Student: The target is a chemosensory protein from Neoptera, with this sequence: MKSLLILCLVIAAVWARPETYDTRYDDFDAETLVENVRLLKAYGHCFLGTGPCTPEGSDFKKTIPDALRTGCGKCTAKQRHLIRVVVQGFRSKTPDLWQQLVKKEDPNGQYKEIFTRFLNGSD

The starting nanobody has this sequence: QVQLVESGGGLVQPGGSLRLSCAASGFTVSKDFMIWVRQAPGKGPEWIAYILGGLISTRDDSTKGRFTISRDNAKNTLYLQMTSLKPEDTALYYCARGPSEDDDRFYRGPGTQVTVSS

Here is the predicted structure of the unmutated complex.
Amino acid sequence: MKSLLILCLVIAAVWARPETYDTRYDDFDAETLVENVRLLKAYGHCFLGTGPCTPEGSDFKKTIPDALRTGCGKCTAKQRHLIRVVVQGFRSKTPDLWQQLVKKEDPNGQYKEIFTRFLNGSD
Amino acid sequence: QVQLVESGGGLVQPGGSLRLSCAASGFTVSKDFMIWVRQAPGKGPEWIAYILGGLISTRDDSTKGRFTISRDNAKNTLYLQMTSLKPEDTALYYCARGPSEDDDRFYRGPGTQVTVSS
């Protein structure tokens, strides 16, 4: 009885484990980032691998490939908002840097449709 | 031509303090995006503090409250005051000028070695 219960708890814990990206930086101030073009460029270079990263920038960089492939499939609601704000900032204020990021992460446009659907979503 | 020269590093015991300096030429520190970066052996570069206009940030939790970035505009010099130093703070420390509106490049100096050991 006790051994079966322990096994059920372990199985349930494994199957109930949330599959979201690290939530440590969910309160990151994306609006301040995109309002300062120099800071936005510095984060762009972090993501490209052509400049140093902040701790939060390093963590954001690690999630980019999977978020692109899945249309933010593992994102929390806060992360969806953060990504939409930052991408809009890159596209509007640093379009050359945005094109470099797209070329690095999706050179063949393979994920363009799924990621665009995510960007245009209302959550 | 943009140049950055760091100084003030050295060997220090745990719990000690150092003040790093970054003398700049070819641009004005007060008007630009200035960063302190460290690189420990076998690790990537870690952005530990920046100053941009009125914004000052020391965003590394491992250095929180121990490191302070500042500048002296009359001397065109950036500083990093480090206190309560730990062995894990051992690294090459360099300053950098971050991207500007007209130039996407980072400019860095050669760095100054900080070694925290008994």

All structures and binding effects here come from computer prediction rather than measurement.

Numbering each chain sequentially, what does Phe106Tyr in the binder's CDR3 do?

Tutor: Phe106Tyr ranks about the same as the starting design, which remains the running best. The phenylalanine lies against target Ala42, His45, Gly51 and Pro52, and tyrosine keeps all of these except Ala42. The added hydroxyl seems to be tolerated without contributing anything.

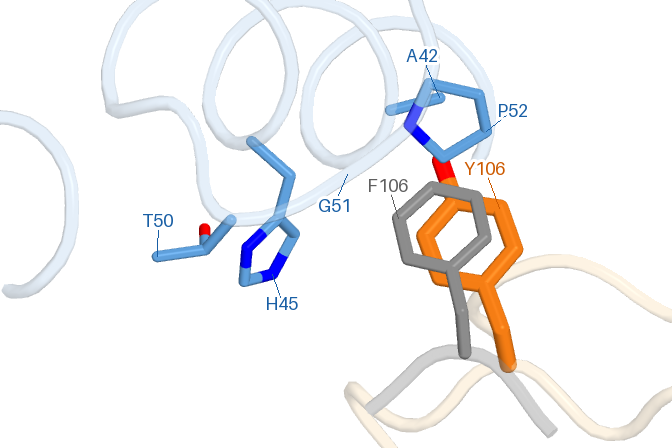
Phe106Tyr is shown with the old side chain in gray, the new one in orange, and target Ala42, His45, Thr50, Gly51 and Pro52 in blue. Here and below, any dashes link polar atoms that lie close in one sampled model; some don't hold up in repeat predictions, and the text doesn't count them.

Student: What about Asp32Leu, in CDR1?

Tutor: That variant ranks far worse. Binder Asp32 forms a salt bridge with target Arg38, and with leucine there is no reliable prediction of how the complex fits together. Leucine has a similar branched shape but no charge, so losing the charge pairing is the likely cause.

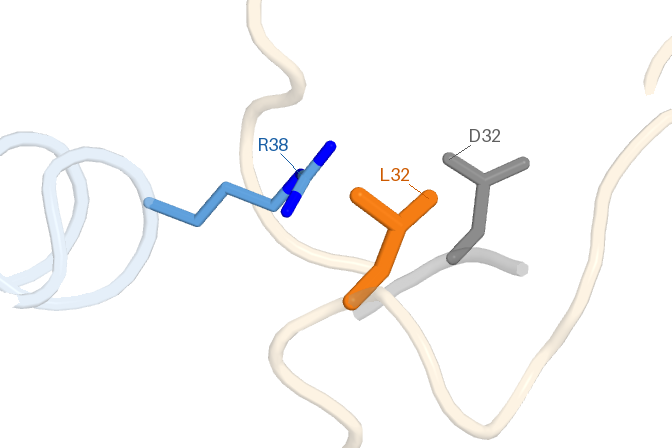
Asp32Leu is shown beside target Arg38.

Student: And the neighboring mutation, Lys31Val?

Tutor: The ranking is essentially unchanged, so Lys31 stays. This binder residue hydrogen-bonds to target Arg38 through its backbone, and valine makes the same bond. A main-chain contact can survive a very different side chain, which probably explains the tolerance.

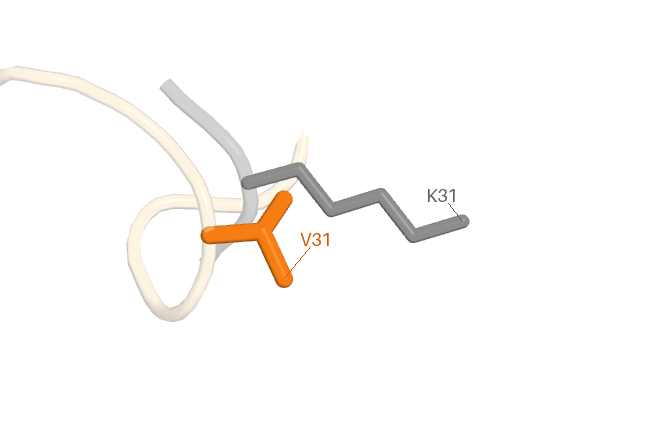
Lys31Val is shown with no target residue near enough to draw.

Student: How does Glu101Asp in CDR3 fare?

Tutor: It comes out roughly level with the running best and is not kept. Glutamate touches target Val37 and makes a backbone hydrogen bond to target Lys41. The shorter aspartate instead forms a salt bridge with target Arg38, so the gain and the losses may offset each other.

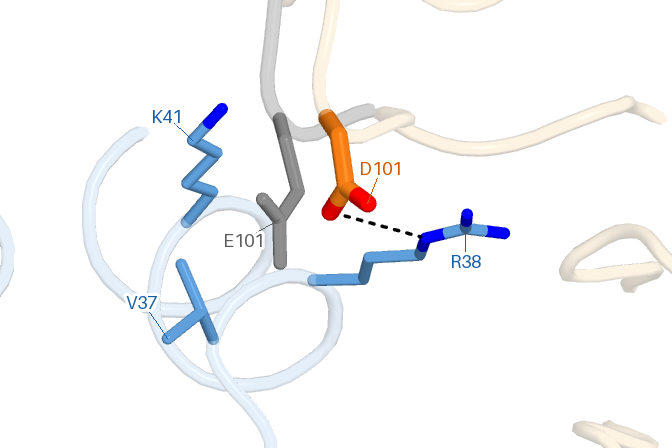
Glu101Asp is shown with target Val37, Arg38 and Lys41.

Student: What happens with Leu52Ser, in CDR2?

Tutor: Leu52Ser ranks worse. The leucine rests against target Asn36, whereas the serine variant cannot be placed on the target with confidence. Serine could in principle hydrogen-bond to an asparagine, but the result suggests that leucine's reach and nonpolar bulk matter more here.

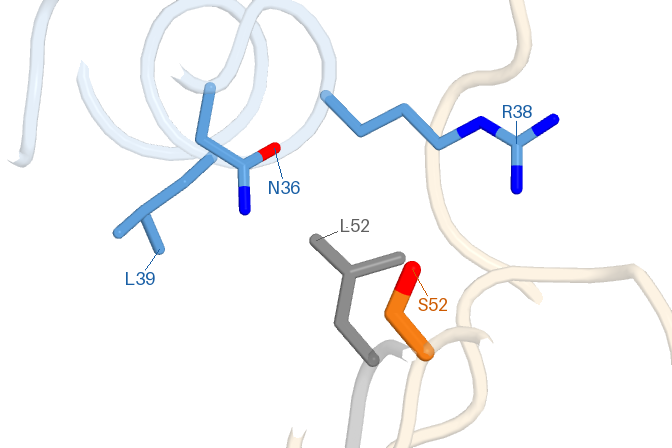
Leu52Ser is shown near target Asn36, Arg38 and Leu39.

Student: And Ser57Tyr, in the same loop?

Tutor: This one ranks better and becomes the running best. Serine has no consistent contact with the target, while tyrosine lies against target Thr54 and Glu56 and hydrogen-bonds to Glu56. The larger side chain appears to span a gap, offering both a ring for packing and a polar tip suited to an acidic neighbor.

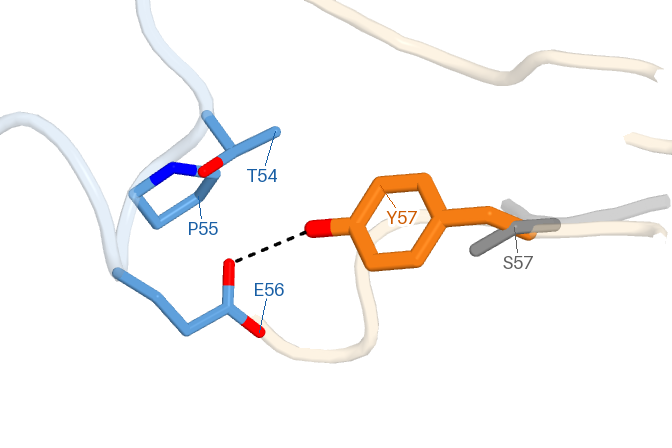
Ser57Tyr is shown with target Thr54, Pro55 and Glu56.

Student: Starting from that design, what does Tyr57Thr do?

Tutor: It ranks worse. The packing on target Thr54 and Glu56 disappears, as does the hydrogen bond, although binder Phe106 picks up a contact with target Gly51. Threonine also has a hydroxyl, but like serine it is probably too short to bring it to the target.

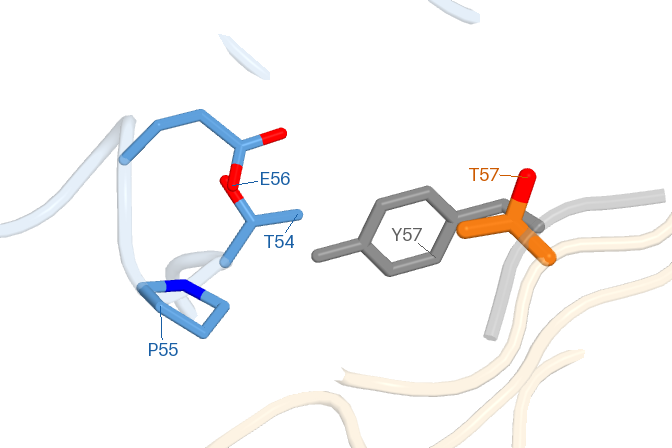
Tyr57Thr is shown alongside target Thr54, Pro55 and Glu56.

Student: What about Tyr50Gln, also in CDR2?

Tutor: Tyr50Gln ranks far worse than the running best. Binder Tyr50 sits against target Leu39, and the glutamine variant yields no trustworthy arrangement of the complex. With no new contacts to compare, it is unclear whether the trouble is the missing ring or something glutamine introduces.

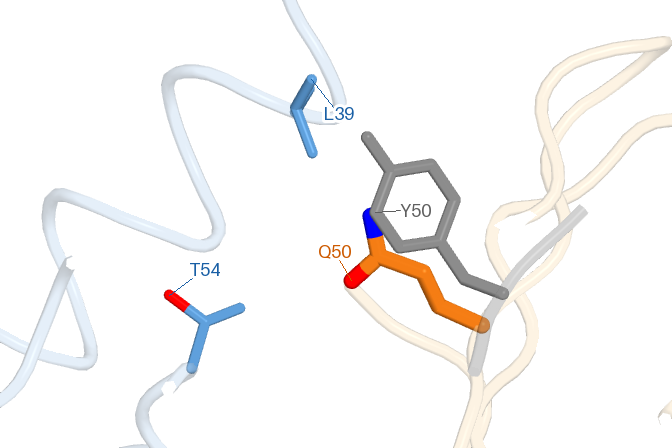
Tyr50Gln is shown with target Leu39 and Thr54.

Student: How does Tyr57Ile compare with the running best?

Tutor: It ranks worse, so Tyr57 stays. Isoleucine finds no lasting contact in place of those with target Thr54 and Glu56. Elsewhere, binder Leu55 loses target Thr32 and binder Arg59 loses target Pro55, while binder Phe106 gains target Gly51. Hydrophobic character alone seems insufficient, and tyrosine may also help seat the surrounding loop.

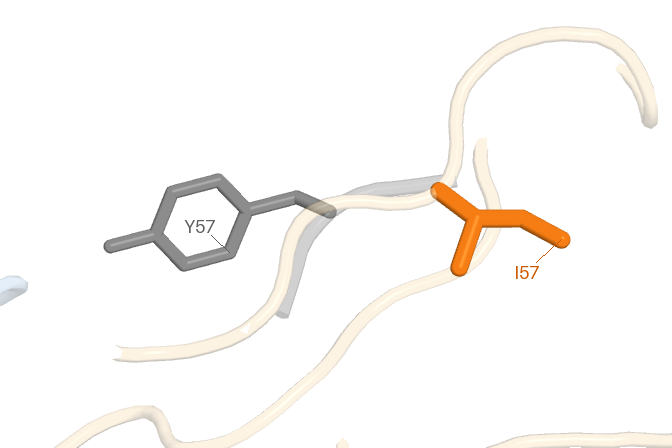
Tyr57Ile is shown with the old binder overlaid on the new pose and no target residue close enough to draw.

Student: What does Pro99Leu do in CDR3?

Tutor: The variant ranks far worse. Proline nestles against target Lys41 and Ala42, and with leucine the binder's placement becomes uncertain. Proline is compact and restricts the backbone, so leucine may crowd the target helix, loosen the binder's loop, or both.

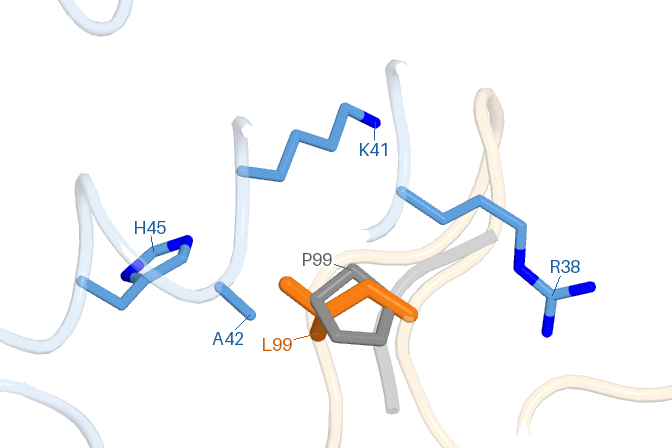
Pro99Leu is shown with target Arg38, Lys41, Ala42 and His45.

Student: And Phe106Arg?

Tutor: Phe106Arg ranks far worse. In the running best, the ring touches target Ala42, His45 and Pro52, but arginine leaves no dependable model of the complex. Since tyrosine is tolerated here, a plausible reason is the cost of burying a long, charged side chain against a patch with no acidic partner.

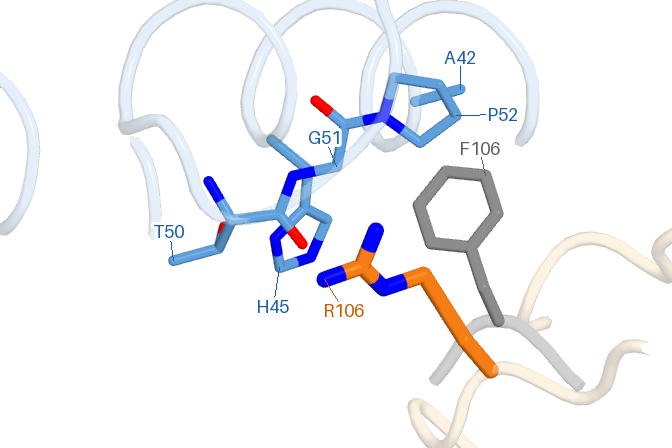
Phe106Arg is shown overlaid on the earlier design's pose, with target Ala42, His45, Thr50, Gly51 and Pro52.

Student: What is the result of Pro99Glu?

Tutor: It ranks far worse too. Proline's packing against target Lys41 and Ala42 gives way to an unresolved binding geometry, even though glutamate might seem a natural partner for that lysine. With both a nonpolar and an acidic replacement faring badly, proline's small size or rigidity is probably what counts.

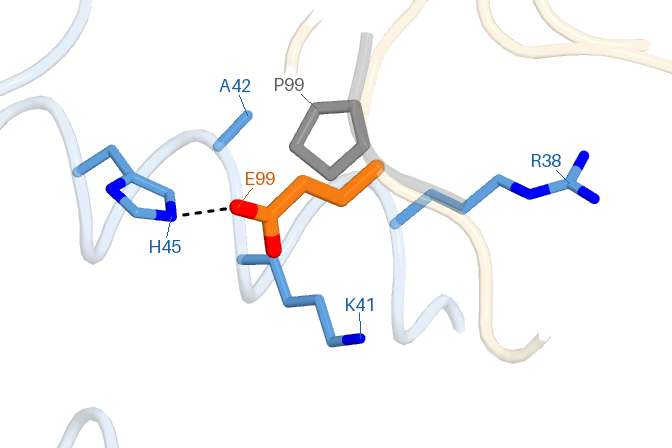
Pro99Glu is shown near target Arg38, Lys41, Ala42 and His45.

Student: Back in CDR1, how does Phe33Leu do?

Tutor: It ranks far better and joins Tyr57 in the running best. Phenylalanine contacts target Arg38, Leu39 and Ala42. Leucine keeps Arg38 and Leu39 but gives up Ala42, and binder Phe106 gains target Gly51. These contacts alone do not explain so large a gain. Perhaps the smaller nonpolar side chain lets the surfaces settle together more comfortably.

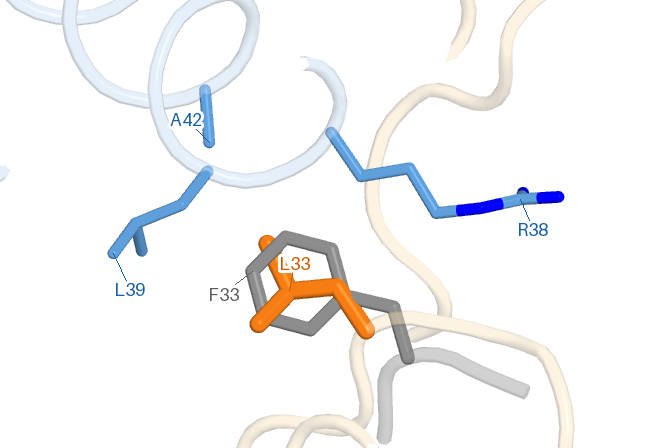
Phe33Leu is shown with target Arg38, Leu39 and Ala42.

Student: With Leu33 in the binder, what about Tyr50Asn?

Tutor: Tyr50Asn ranks better and is carried forward. Asparagine only grazes target Leu39, where tyrosine packs against it, and binder Val37 in the framework gains a contact with target Pro52. The ring is therefore dispensable in this design, and removing it may ease the framework's approach. The contacts do not explain why the chemically similar glutamine fares so differently. That variant still has Phe33 in the binder, so either side-chain length or the surroundings could be responsible.

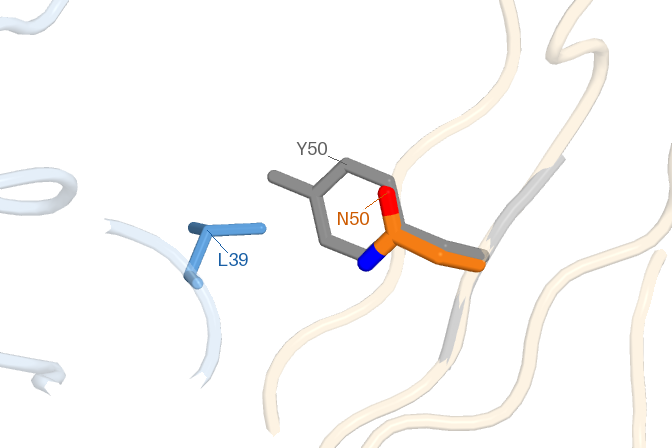
Tyr50Asn is shown beside target Leu39.

Student: What happens with Tyr57Arg?

Tutor: Arginine ranks worse than tyrosine. It still touches target Thr54, and it trades the packing and hydrogen bond at target Glu56 for a salt bridge. Binder Asp61 gains target Pro55, while binder Lys31 loses its backbone bond to target Arg38. A salt bridge is no guarantee of improvement, and a rigid ring may suit this surface better than a flexible charged chain.

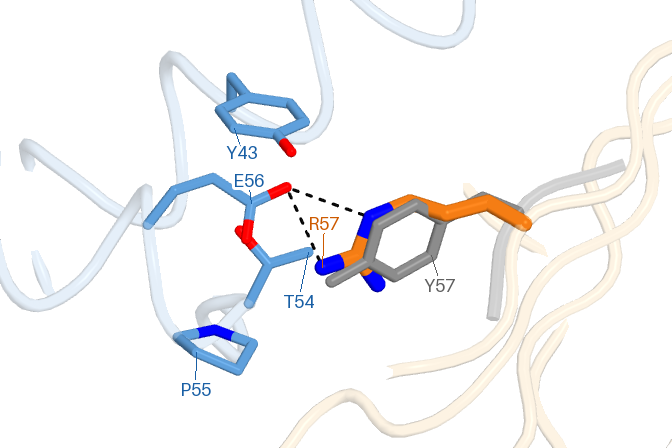
Tyr57Arg is shown with target Tyr43, Thr54, Pro55 and Glu56.

Student: And Phe106Leu?

Tutor: The ranking hardly moves, and Phe106 is retained. The ring covers target Ala42, His45, Gly51 and Pro52, whereas leucine merely brushes Pro52. Binder Asp104 gains packing on target Lys41, but binder Lys31 loses its backbone bond to target Arg38, and binder Glu101 no longer packs against target Val37 and Arg38. The contacts leave it unclear why these losses cost so little, but an aromatic ring is apparently not required.

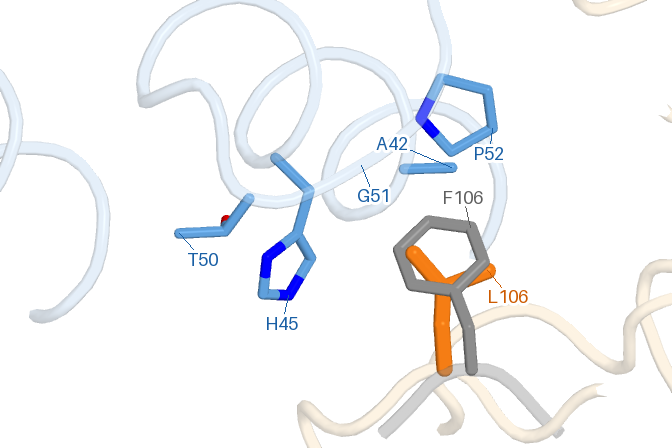
Phe106Leu is shown with target Ala42, His45, Thr50, Gly51 and Pro52.

Student: Which design is the best overall?

Tutor: The one carrying Phe33Leu/Tyr50Asn/Ser57Tyr. It ranks far better than the start, and its interface is predicted with confidence. Its sequence is: QVQLVESGGGLVQPGGSLRLSCAASGFTVSKDLMIWVRQAPGKGPEWIANILGGLIYTRDDSTKGRFTISRDNAKNTLYLQMTSLKPEDTALYYCARGPSEDDDRFYRGPGTQVTVSS

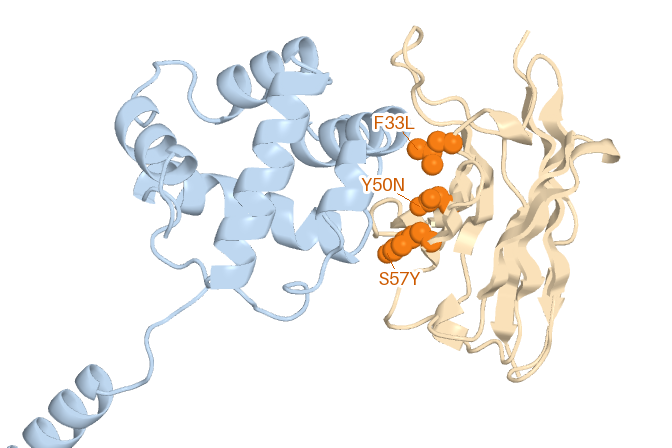
The whole final complex is shown with the target in pale blue, the binder in pale orange, and the Phe33Leu/Tyr50Asn/Ser57Tyr side chains as orange spheres.

Student: So what does this target want from a binder?

Tutor: The predictions favor a binder that covers both the target's helical stretch from Val37 to His45 and its segment from Gly51 to Glu56.

Along the helix, they favor acidic partners for target Arg38, supplied by binder Asp32 and Glu101, with aspartate also acceptable at 101. Compact nonpolar residues do the packing, with leucine preferred to phenylalanine at binder position 33 and proline kept at 99. Backbone hydrogen bonds tie CDR3 to target Lys41 and His45.

On the other segment, the binder's framework residues Val37, Pro45 and Trp47 gather around target Pro52, and Trp47 pairs backbone to backbone with target Cys53, though no variant tests them. Tyrosine is favored at binder position 57 to reach target Thr54 and Glu56.

Elsewhere in the binder, the predictions favor leucine at 52 and, at least alongside Leu33, asparagine at 50. Position 106 accepts phenylalanine, tyrosine or leucine, and 31 accepts lysine or valine. They disfavor leucine at 32, leucine or glutamate at 99, arginine at 106, serine at 52, glutamine at 50 alongside Phe33, and serine, threonine, isoleucine or arginine in place of Tyr57.